Researcher: The target is a DUF2288 domain-containing protein from Gammaproteobacteria: MQDEHPDVRQPDLLRSKLALETALIGWRELEIHHARGCVVQVSTALDLAEVGLQLTQDNRTQFQQWLDSGAVGTVADEDAQAWHQKNTELWALVVAPWVLVQQVQKQNSPTNTRLQ

The starting binder is an antibody Fv, numbered sequentially along each chain: VH: QVQLVQSGAEVKKPGASVKVSCKASGYTFISTIIHWVRQAPGQGLEWMGYITNLLHKPSYHQNFKDRVTMTRDTSISTAYMELSRLRSDDTAVYYCAREIYTRDIGYEIAIWGQGTTVTVSS VL: DIVMSQSPSSLSASVGDRVTITCKSSQSLYDSLYNRNYLAWYQQKPGKSPKLLIYWADNRLSGVPDRFSGSGSGTDFTLTISSLQPEDFATYYCQQSLSEMTFGQGTKLEIK

Co-folded model of the target and the binder:
Amino acid sequence: MQDEHPDVRQPDLLRSKLALETALIGWRELEIHHARGCVVQVSTALDLAEVGLQLTQDNRTQFQQWLDSGAVGTVADEDAQAWHQKNTELWALVVAPWVLVQQVQKQNSPTNTRLQ
Amino acid sequence: QVQLVQSGAEVKKPGASVKVSCKASGYTFISTIIHWVRQAPGQGLEWMGYITNLLHKPSYHQNFKDRVTMTRDTSISTAYMELSRLRSDDTAVYYCAREIYTRDIGYEIAIWGQGTTVTVSS
Amino acid sequence: DIVMSQSPSSLSASVGDRVTITCKSSQSLYDSLYNRNYLAWYQQKPGKSPKLLIYWADNRLSGVPDRFSGSGSGTDFTLTISSLQPEDFATYYCQQSLSEMTFGQGTKLEIK
């Protein structure tokens, strides 16, 4: 049984879909997934939908480079604690089992879509 | 079609170690979470832990934390569980299992390996 | 640790009977991000790997007969077999996947 997204073979379509599925979510709603080790923090230097695309395509080389550079990684304890206190909103994109999160920049205004 | 194929049965003496392999086929590997579950004869299912392939991050149940090591080799799509300082009550069938993804959402274990019997006797 | 308690420990029933197995968790299994309960039901026959029947409390896995159904929310969950068949003789486990993984102790279903 193969668990592939139906759009894997059409990367431009998948990228657009992932961008539309990105939503603002408060940290407290994500804490269950953080406890499971399934939250990935993504550097604001990266495009969240592009990271989601490369994860869907099993791009092992690109992810190793991002992990080595710290552009993606776990959420640090001090960040999680601070975000808990204020229920900080983050951009969130689900690529099961993962939740990719990115801090909001003042001038960053992607399509505001709630996760469904 | 996804399958998990485990290494063969092992007979060990107390104090030894065992390393069970779990090879995954036919799907993406880095996004996968591999769980390890054991079952002693006539007993229920006991969760040992998991490894997240993407983050290289194991999480172990407290009962096994000081004796178990879970690893993976992404180049051959294989996960490993090593249990050290074996005791007779470690005699069990050891399963690897992965979560199923229904569409883009889902976190339930649905695909199990065939099991690896480990017998620990003096 | 979330503790999972199943009831009953064993059960004898006849072909055609309606069977109900319950499972209680020590804390809520609800996840507001997905609006779901992380509770699964498994069937295991002797010498075989466990087989998933129900996920997210009430979703039947593709290929599982429709006589199997799950219900419940929060801390109280039920597996129902509406018309028992001879092949349903097995041990049944509930399992939470909210935090780590915890299995109930199992319910052995014997066919009279």

How does it sit?

Modeller: Every structure and every effect on binding here is computed, not measured. Heavy CDR-H1 lies against target Leu55, Asp58, Arg60 and Phe63, CDR-H2 gathers around target Trp98, and CDR-H3 reaches target Ala96, Pro97 and Arg36. The light chain meets the target helix carrying Ile32 and His33.

Researcher: The first step is heavy S31R/Y50K. What happens?

Modeller: Heavy Ser31 hydrogen-bonds through its backbone to target Trp98, and heavy Tyr50 bonds to the backbone of target Arg36. The pair is predicted to be advantageous and becomes the baseline, the design that further mutations build on. Both bonds survive, while heavy Arg31 also lies against target Leu55 and Val95 and bonds to the Ala96 backbone. Arginine's long stem and polar tip plausibly suit that patch, though either mutation could contribute.

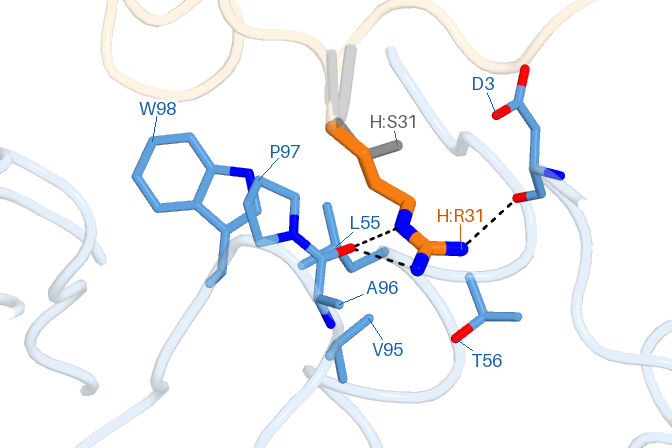
Heavy S31R near target Leu55, Val95, Ala96 and Trp98, with the old side chain gray, the new one orange and target residues blue. These views use one predicted model apiece and draw its polar contacts as dashes; the discussion ignores those that don't recur across predictions.

Researcher: What about heavy I30R?

Modeller: Ile30, in CDR-H1, nestles among target Leu55, Asp58, Arg60 and Phe63. With arginine the modelled interaction gets weaker, so isoleucine stays. The pose shifts: heavy Arg30 forms a salt bridge with target Asp58 but leaves Arg60 and Phe63, and takes over heavy Arg31's bond to target Ala96. It seems to abandon its own site and compete with its neighbour.

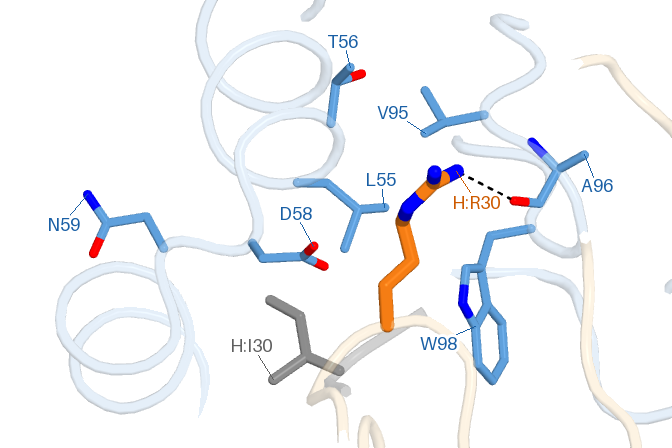
Heavy I30R with target Leu55, Asp58, Val95 and Ala96.

Researcher: And heavy T28S/Y107P?

Modeller: Thr28 in CDR-H1 only grazes target Glu4 and Asp58, while Tyr107 in CDR-H3 rests on target Pro97. The mutations are predicted to be tolerated, leaving the baseline as it is. Serine remains peripheral, proline hardly reaches Pro97, and light Tyr38 gains a hydrogen bond to target Arg36, perhaps offsetting the lost packing.

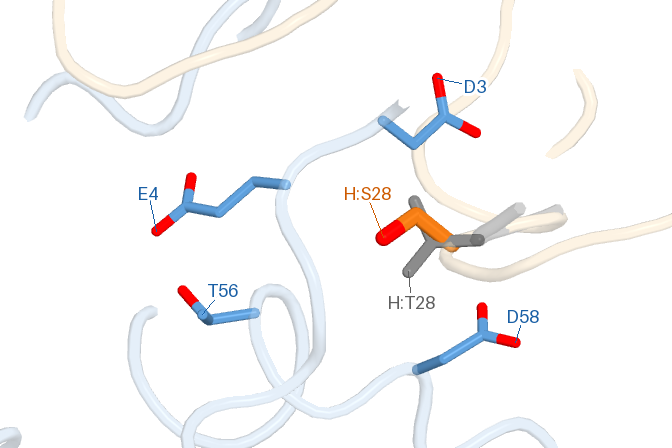
Heavy T28S beside target Asp3, Glu4, Thr56 and Asp58.

Researcher: How does heavy I30R fare together with light L98D?

Modeller: Heavy Ile30 occupies its site by target Leu55 and Phe63, and Leu98 in CDR-L3 just brushes target Arg36. This step is predicted to be severely damaging and is discarded. The pose is too uncertain for contacts to explain why. Arginine was already unfavourable alone, and aspartate may add to the cost.

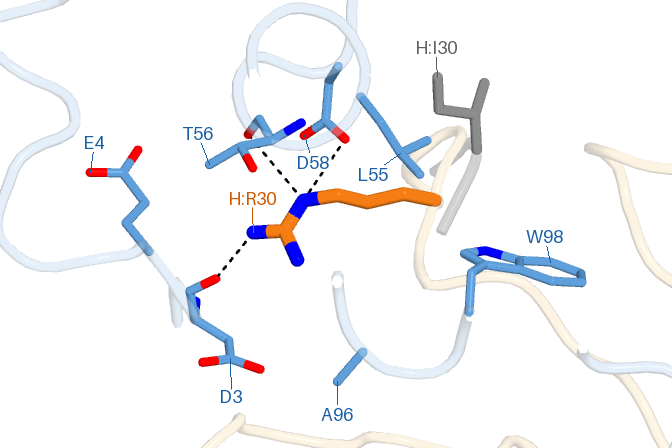
Heavy I30R with target Leu55, Asp58, Ala96 and Trp98.

Researcher: What does heavy I30L do?

Modeller: Besides its packing, Ile30 makes a backbone hydrogen bond to target Asp58. The modelled interaction gets stronger with leucine, which joins the baseline. Leu30 keeps that bond, still touches target Leu55, Asp58, Arg60 and Phe63, and adds a backbone bond to target Trp98. Moving the side chain's branch away from the backbone may let the loop settle while preserving hydrophobic bulk.

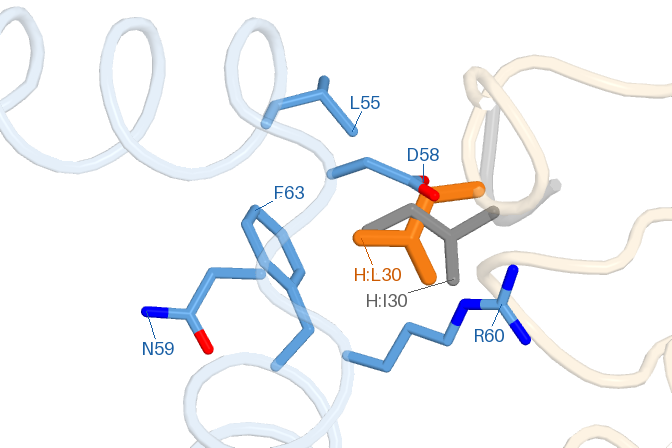
Heavy I30L among target Leu55, Asp58, Asn59, Arg60 and Phe63.

Researcher: On the light chain, what comes of Y38F/L98Y?

Modeller: Tyr38 in CDR-L1 skims target His33 and Arg36, and light Leu98 now leans on target Ile32. Together the mutations are predicted to be advantageous, and both carry forward. Phe38 packs against target Arg36, while Tyr98 keeps the Ile32 contact and bonds to Arg36 through its backbone, as light Ser97 ceases to. Light Asp31 gains a salt bridge to Arg36, and light Leu33 reaches target Val94 and Val99. A closer fit around the helix is the likely benefit, with the credit unresolved.

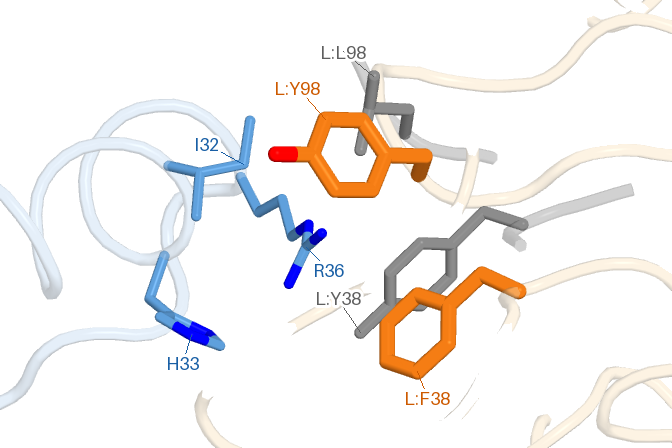
Light Y38F/L98Y around target Ile32, His33 and Arg36.

Researcher: Next is heavy Y27H with light Y34R.

Modeller: Heavy Tyr27 has no lasting target contact, whereas light Tyr34 covers target His33 and Val94. The modelled interaction gets much weaker, and neither mutation is kept. Heavy His27 stays unengaged, but light Arg34 loses the tyrosine's packing and brings positive charge close to target Arg36. Repulsion and lost packing are the likeliest causes.

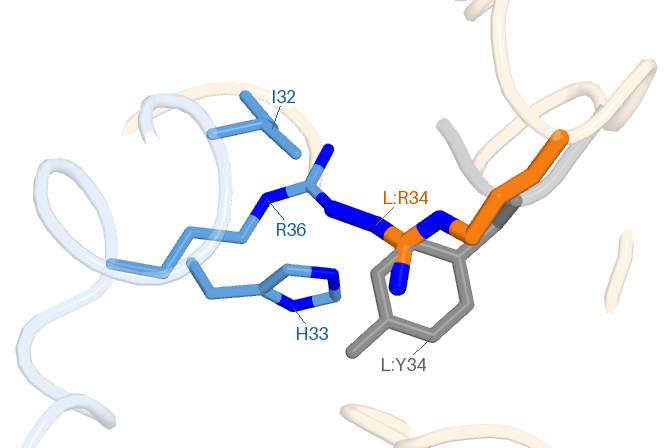
Light Y34R near target Ile32, His33 and Arg36, with the old binder laid onto the new pose.

Researcher: And heavy I33T alone?

Modeller: Ile33 in CDR-H1 sits against target Pro97. Threonine is predicted to be tolerated, though it is not adopted. It makes only glancing contact with Pro97, and heavy Tyr101 also loses its packing there, suggesting that this part of the interface has some slack.

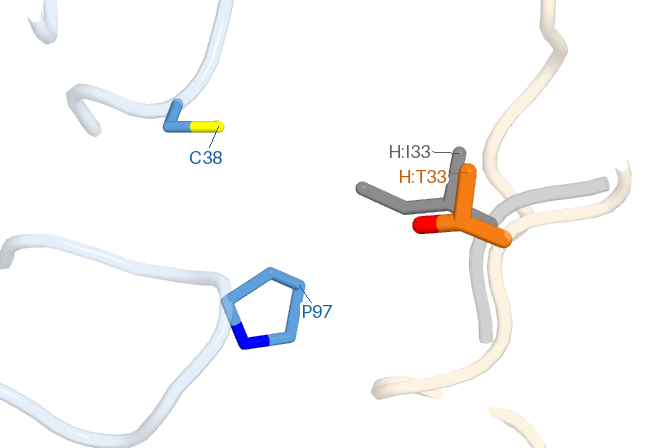
Heavy I33T beside target Cys38 and Pro97.

Researcher: What about heavy K50Q/L54E, in CDR-H2?

Modeller: Lys50 bonds to the backbone of target Arg36, and Leu54 lies against target Phe63 and Trp98. The pair is predicted to be damaging, so the baseline holds. Gln50 loses the bond, and Glu54 leaves the aromatic rings, merely grazing target Gln64. Heavy Leu55 also comes off Trp98, although heavy Asn53 moves onto it. A carboxylate probably suits this hydrophobic patch poorly, but the lost bond may matter too.

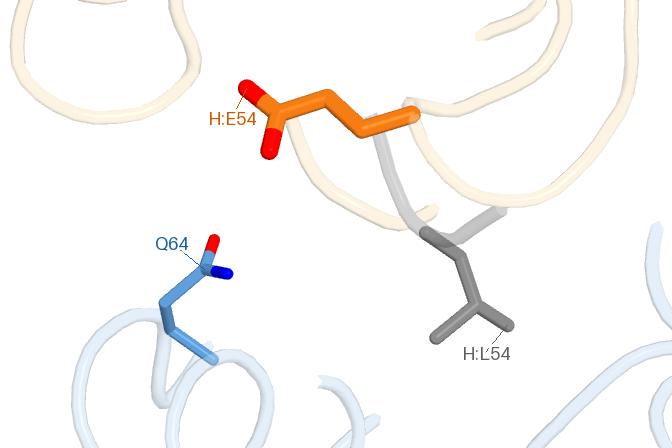
Heavy L54E near target Gln64, with the old binder superimposed on the new pose.

Researcher: Suppose heavy T28S comes with light Y98L?

Modeller: Heavy Thr28 now rests on target Asp58, and light Tyr98 engages target Ile32 and Arg36. The modelled interaction is about unchanged, and so the baseline stays. Serine loosens from Asp58, while leucine still touches Ile32. The backbone bond to Arg36 returns to light Ser97, and light Asp31 loses its salt bridge. Tyrosine therefore looks dispensable at light 98.

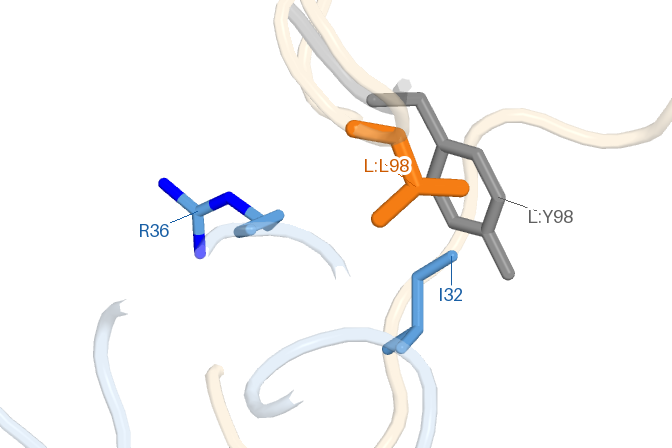
Light Y98L with target Ile32 and Arg36.

Researcher: What follows from heavy R31N plus light Y34W?

Modeller: Heavy Arg31 spans target Leu55, Val95 and Pro97 and bonds to the Ala96 backbone; light Tyr34 contacts target His33 and Val94. This combination is predicted to be highly damaging and is dropped. Asparagine retains only Pro97, whereas tryptophan hydrogen-bonds to target His33 and touches Val94, Ala96 and Pro97. Losing arginine's reach is a plausible cause, although a cost from the bulkier ring cannot be excluded.

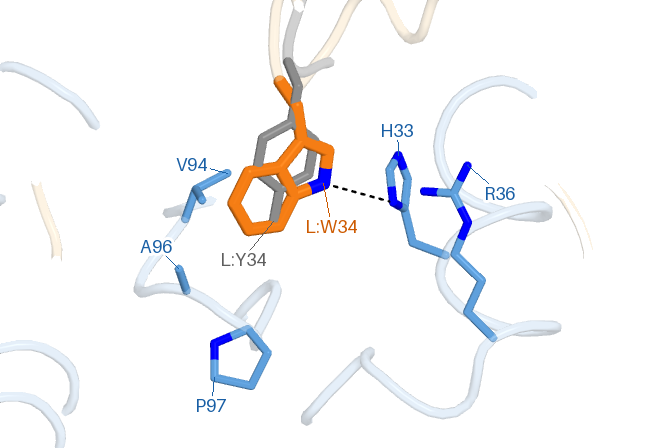
Light Y34W among target His33, Arg36, Val94, Ala96 and Pro97.

Researcher: And heavy H56L/I105L?

Modeller: His56 in CDR-H2 scarcely meets target Gln64, and Ile105 in CDR-H3 has no consistent partner. The step is predicted to be tolerated, without entering the baseline. Neither leucine makes a steady contact, which probably explains the indifference.

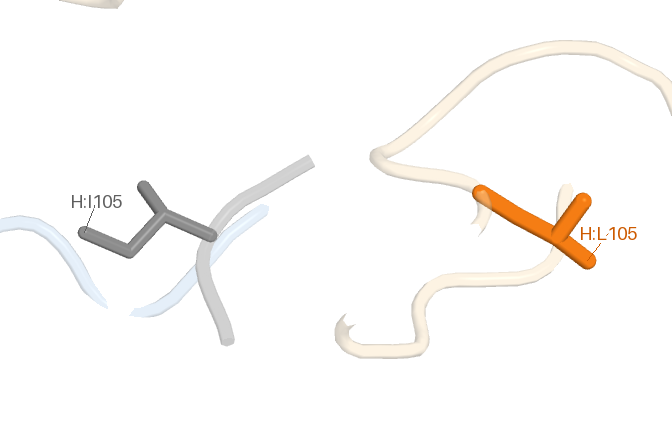
Heavy I105L, with the old binder laid onto the new pose and no target residue near enough to draw.

Researcher: How about heavy R31N with light D31E?

Modeller: Heavy Arg31 holds the patch around target Val95, and light Asp31 forms a salt bridge with target Arg36. Here the modelled interaction gets weaker, and both are left unchanged in the baseline. Glutamate preserves the bridge and adds packing and a hydrogen bond to target His33, but asparagine only skirts target Ala96, Pro97 and Trp98. That again points toward the missing arginine, without isolating it.

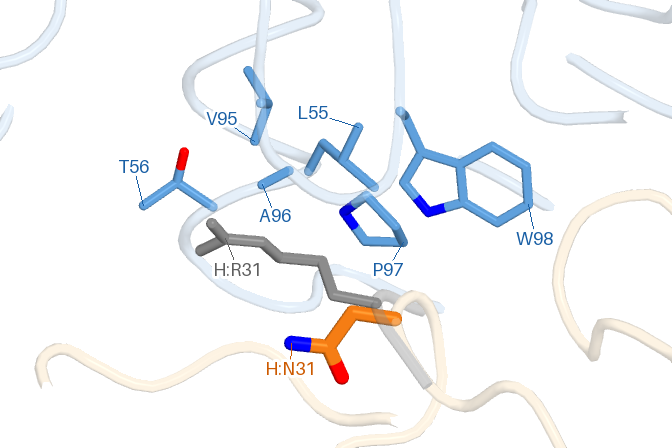
Heavy R31N near target Leu55, Val95, Ala96, Pro97 and Trp98.

Researcher: What does heavy T28N give?

Modeller: Thr28 lies against target Asp58. Asparagine makes little predicted difference, so threonine remains. The same contact persists, and this edge position appears to accept various small polar side chains.

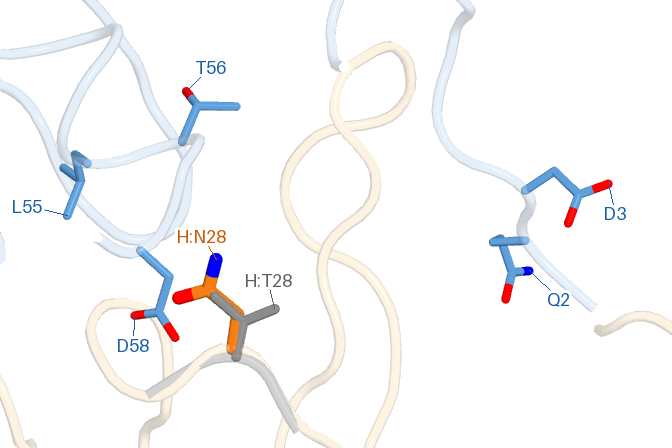
Heavy T28N beside target Gln2, Asp3, Thr56 and Asp58.

Researcher: And next door, heavy F29R/L30V?

Modeller: Both residues bond through their backbones to target Asp58. Phe29 also leans on target Arg60, while Leu30 fills the site between target Leu55, Asn59, Arg60 and Phe63. The mutations are predicted to be damaging and are set aside. Heavy Arg29 turns to the backbones of target Glu4, His5 and Thr56, and heavy Val30 keeps only Asp58. Valine may be too short, arginine may pull the loop away, or both.

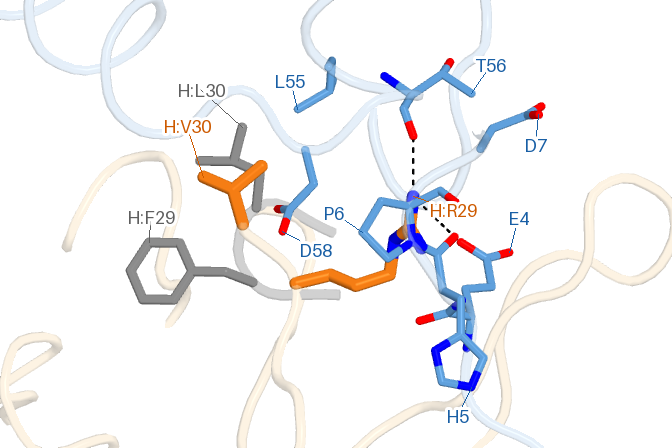
Heavy F29R/L30V with target Glu4, His5, Leu55, Thr56 and Asp58.

Researcher: What happens with light L33I/S97I?

Modeller: Leu33 in CDR-L1 touches target His33, Val94 and Val99, and Ser97 in CDR-L3 is at the fringe of target Arg36. The modelled interaction holds about level, and the baseline stands. Light Ile33 keeps His33 and trades the valines for target Ile25, Glu29 and Leu30, while light Ile97 stays marginal. One set of packing contacts seems to substitute for another.

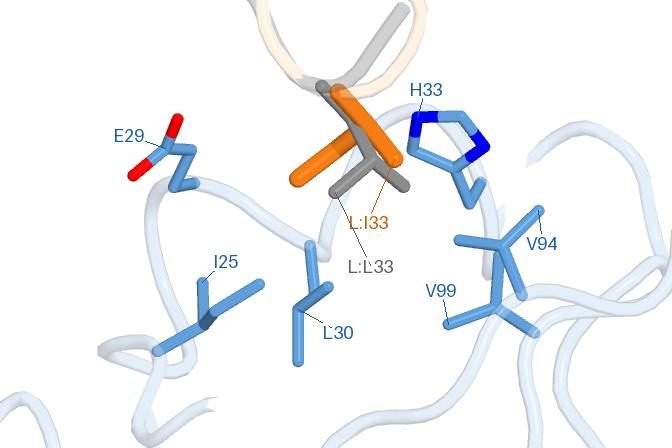
Light L33I among target Ile25, Glu29, Leu30, His33, Val94 and Val99.

Researcher: Which design comes out best overall?

Modeller: The one carrying heavy I30L/S31R/Y50K and light Y38F/L98Y. Its interface is confidently predicted, and its modelled interaction is far stronger than at the start: VH: QVQLVQSGAEVKKPGASVKVSCKASGYTFLRTIIHWVRQAPGQGLEWMGKITNLLHKPSYHQNFKDRVTMTRDTSISTAYMELSRLRSDDTAVYYCAREIYTRDIGYEIAIWGQGTTVTVSS VL: DIVMSQSPSSLSASVGDRVTITCKSSQSLYDSLYNRNFLAWYQQKPGKSPKLLIYWADNRLSGVPDRFSGSGSGTDFTLTISSLQPEDFATYYCQQSYSEMTFGQGTKLEIK

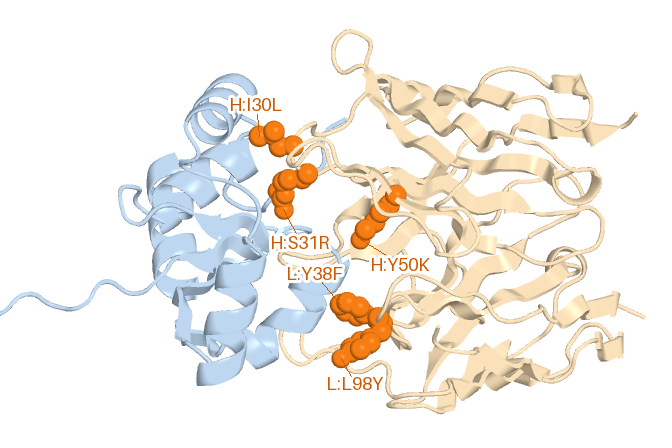
The final complex, with the target pale blue, the binder pale orange and side chains that differ from the start as orange spheres.

Researcher: So what does this target want from a binder?

Modeller: The predictions favor leucine at heavy 30, against target Leu55 and Phe63, the only gain traced to a single mutation. Paired steps suggest a long arginine at heavy 31 reaching the target Ala96 backbone, and a hydrophobic residue at heavy 54 against target Phe63 and Trp98. Around target Arg36, the favored arrangement has heavy Lys50 bonding to the backbone, light Phe38 alongside, and light Tyr34 over nearby target His33 and Val94.

Heavy 28, 33, 56 and 105 and light 33 and 97 appear more forgiving. The predictions argue against arginine at heavy 30 and, less directly, against shortening heavy 30 or 31, arginine at heavy 29 or light 34, and acidic residues at heavy 54 or light 98. New polar contacts seem a poor trade here when they cost the central hydrophobic packing.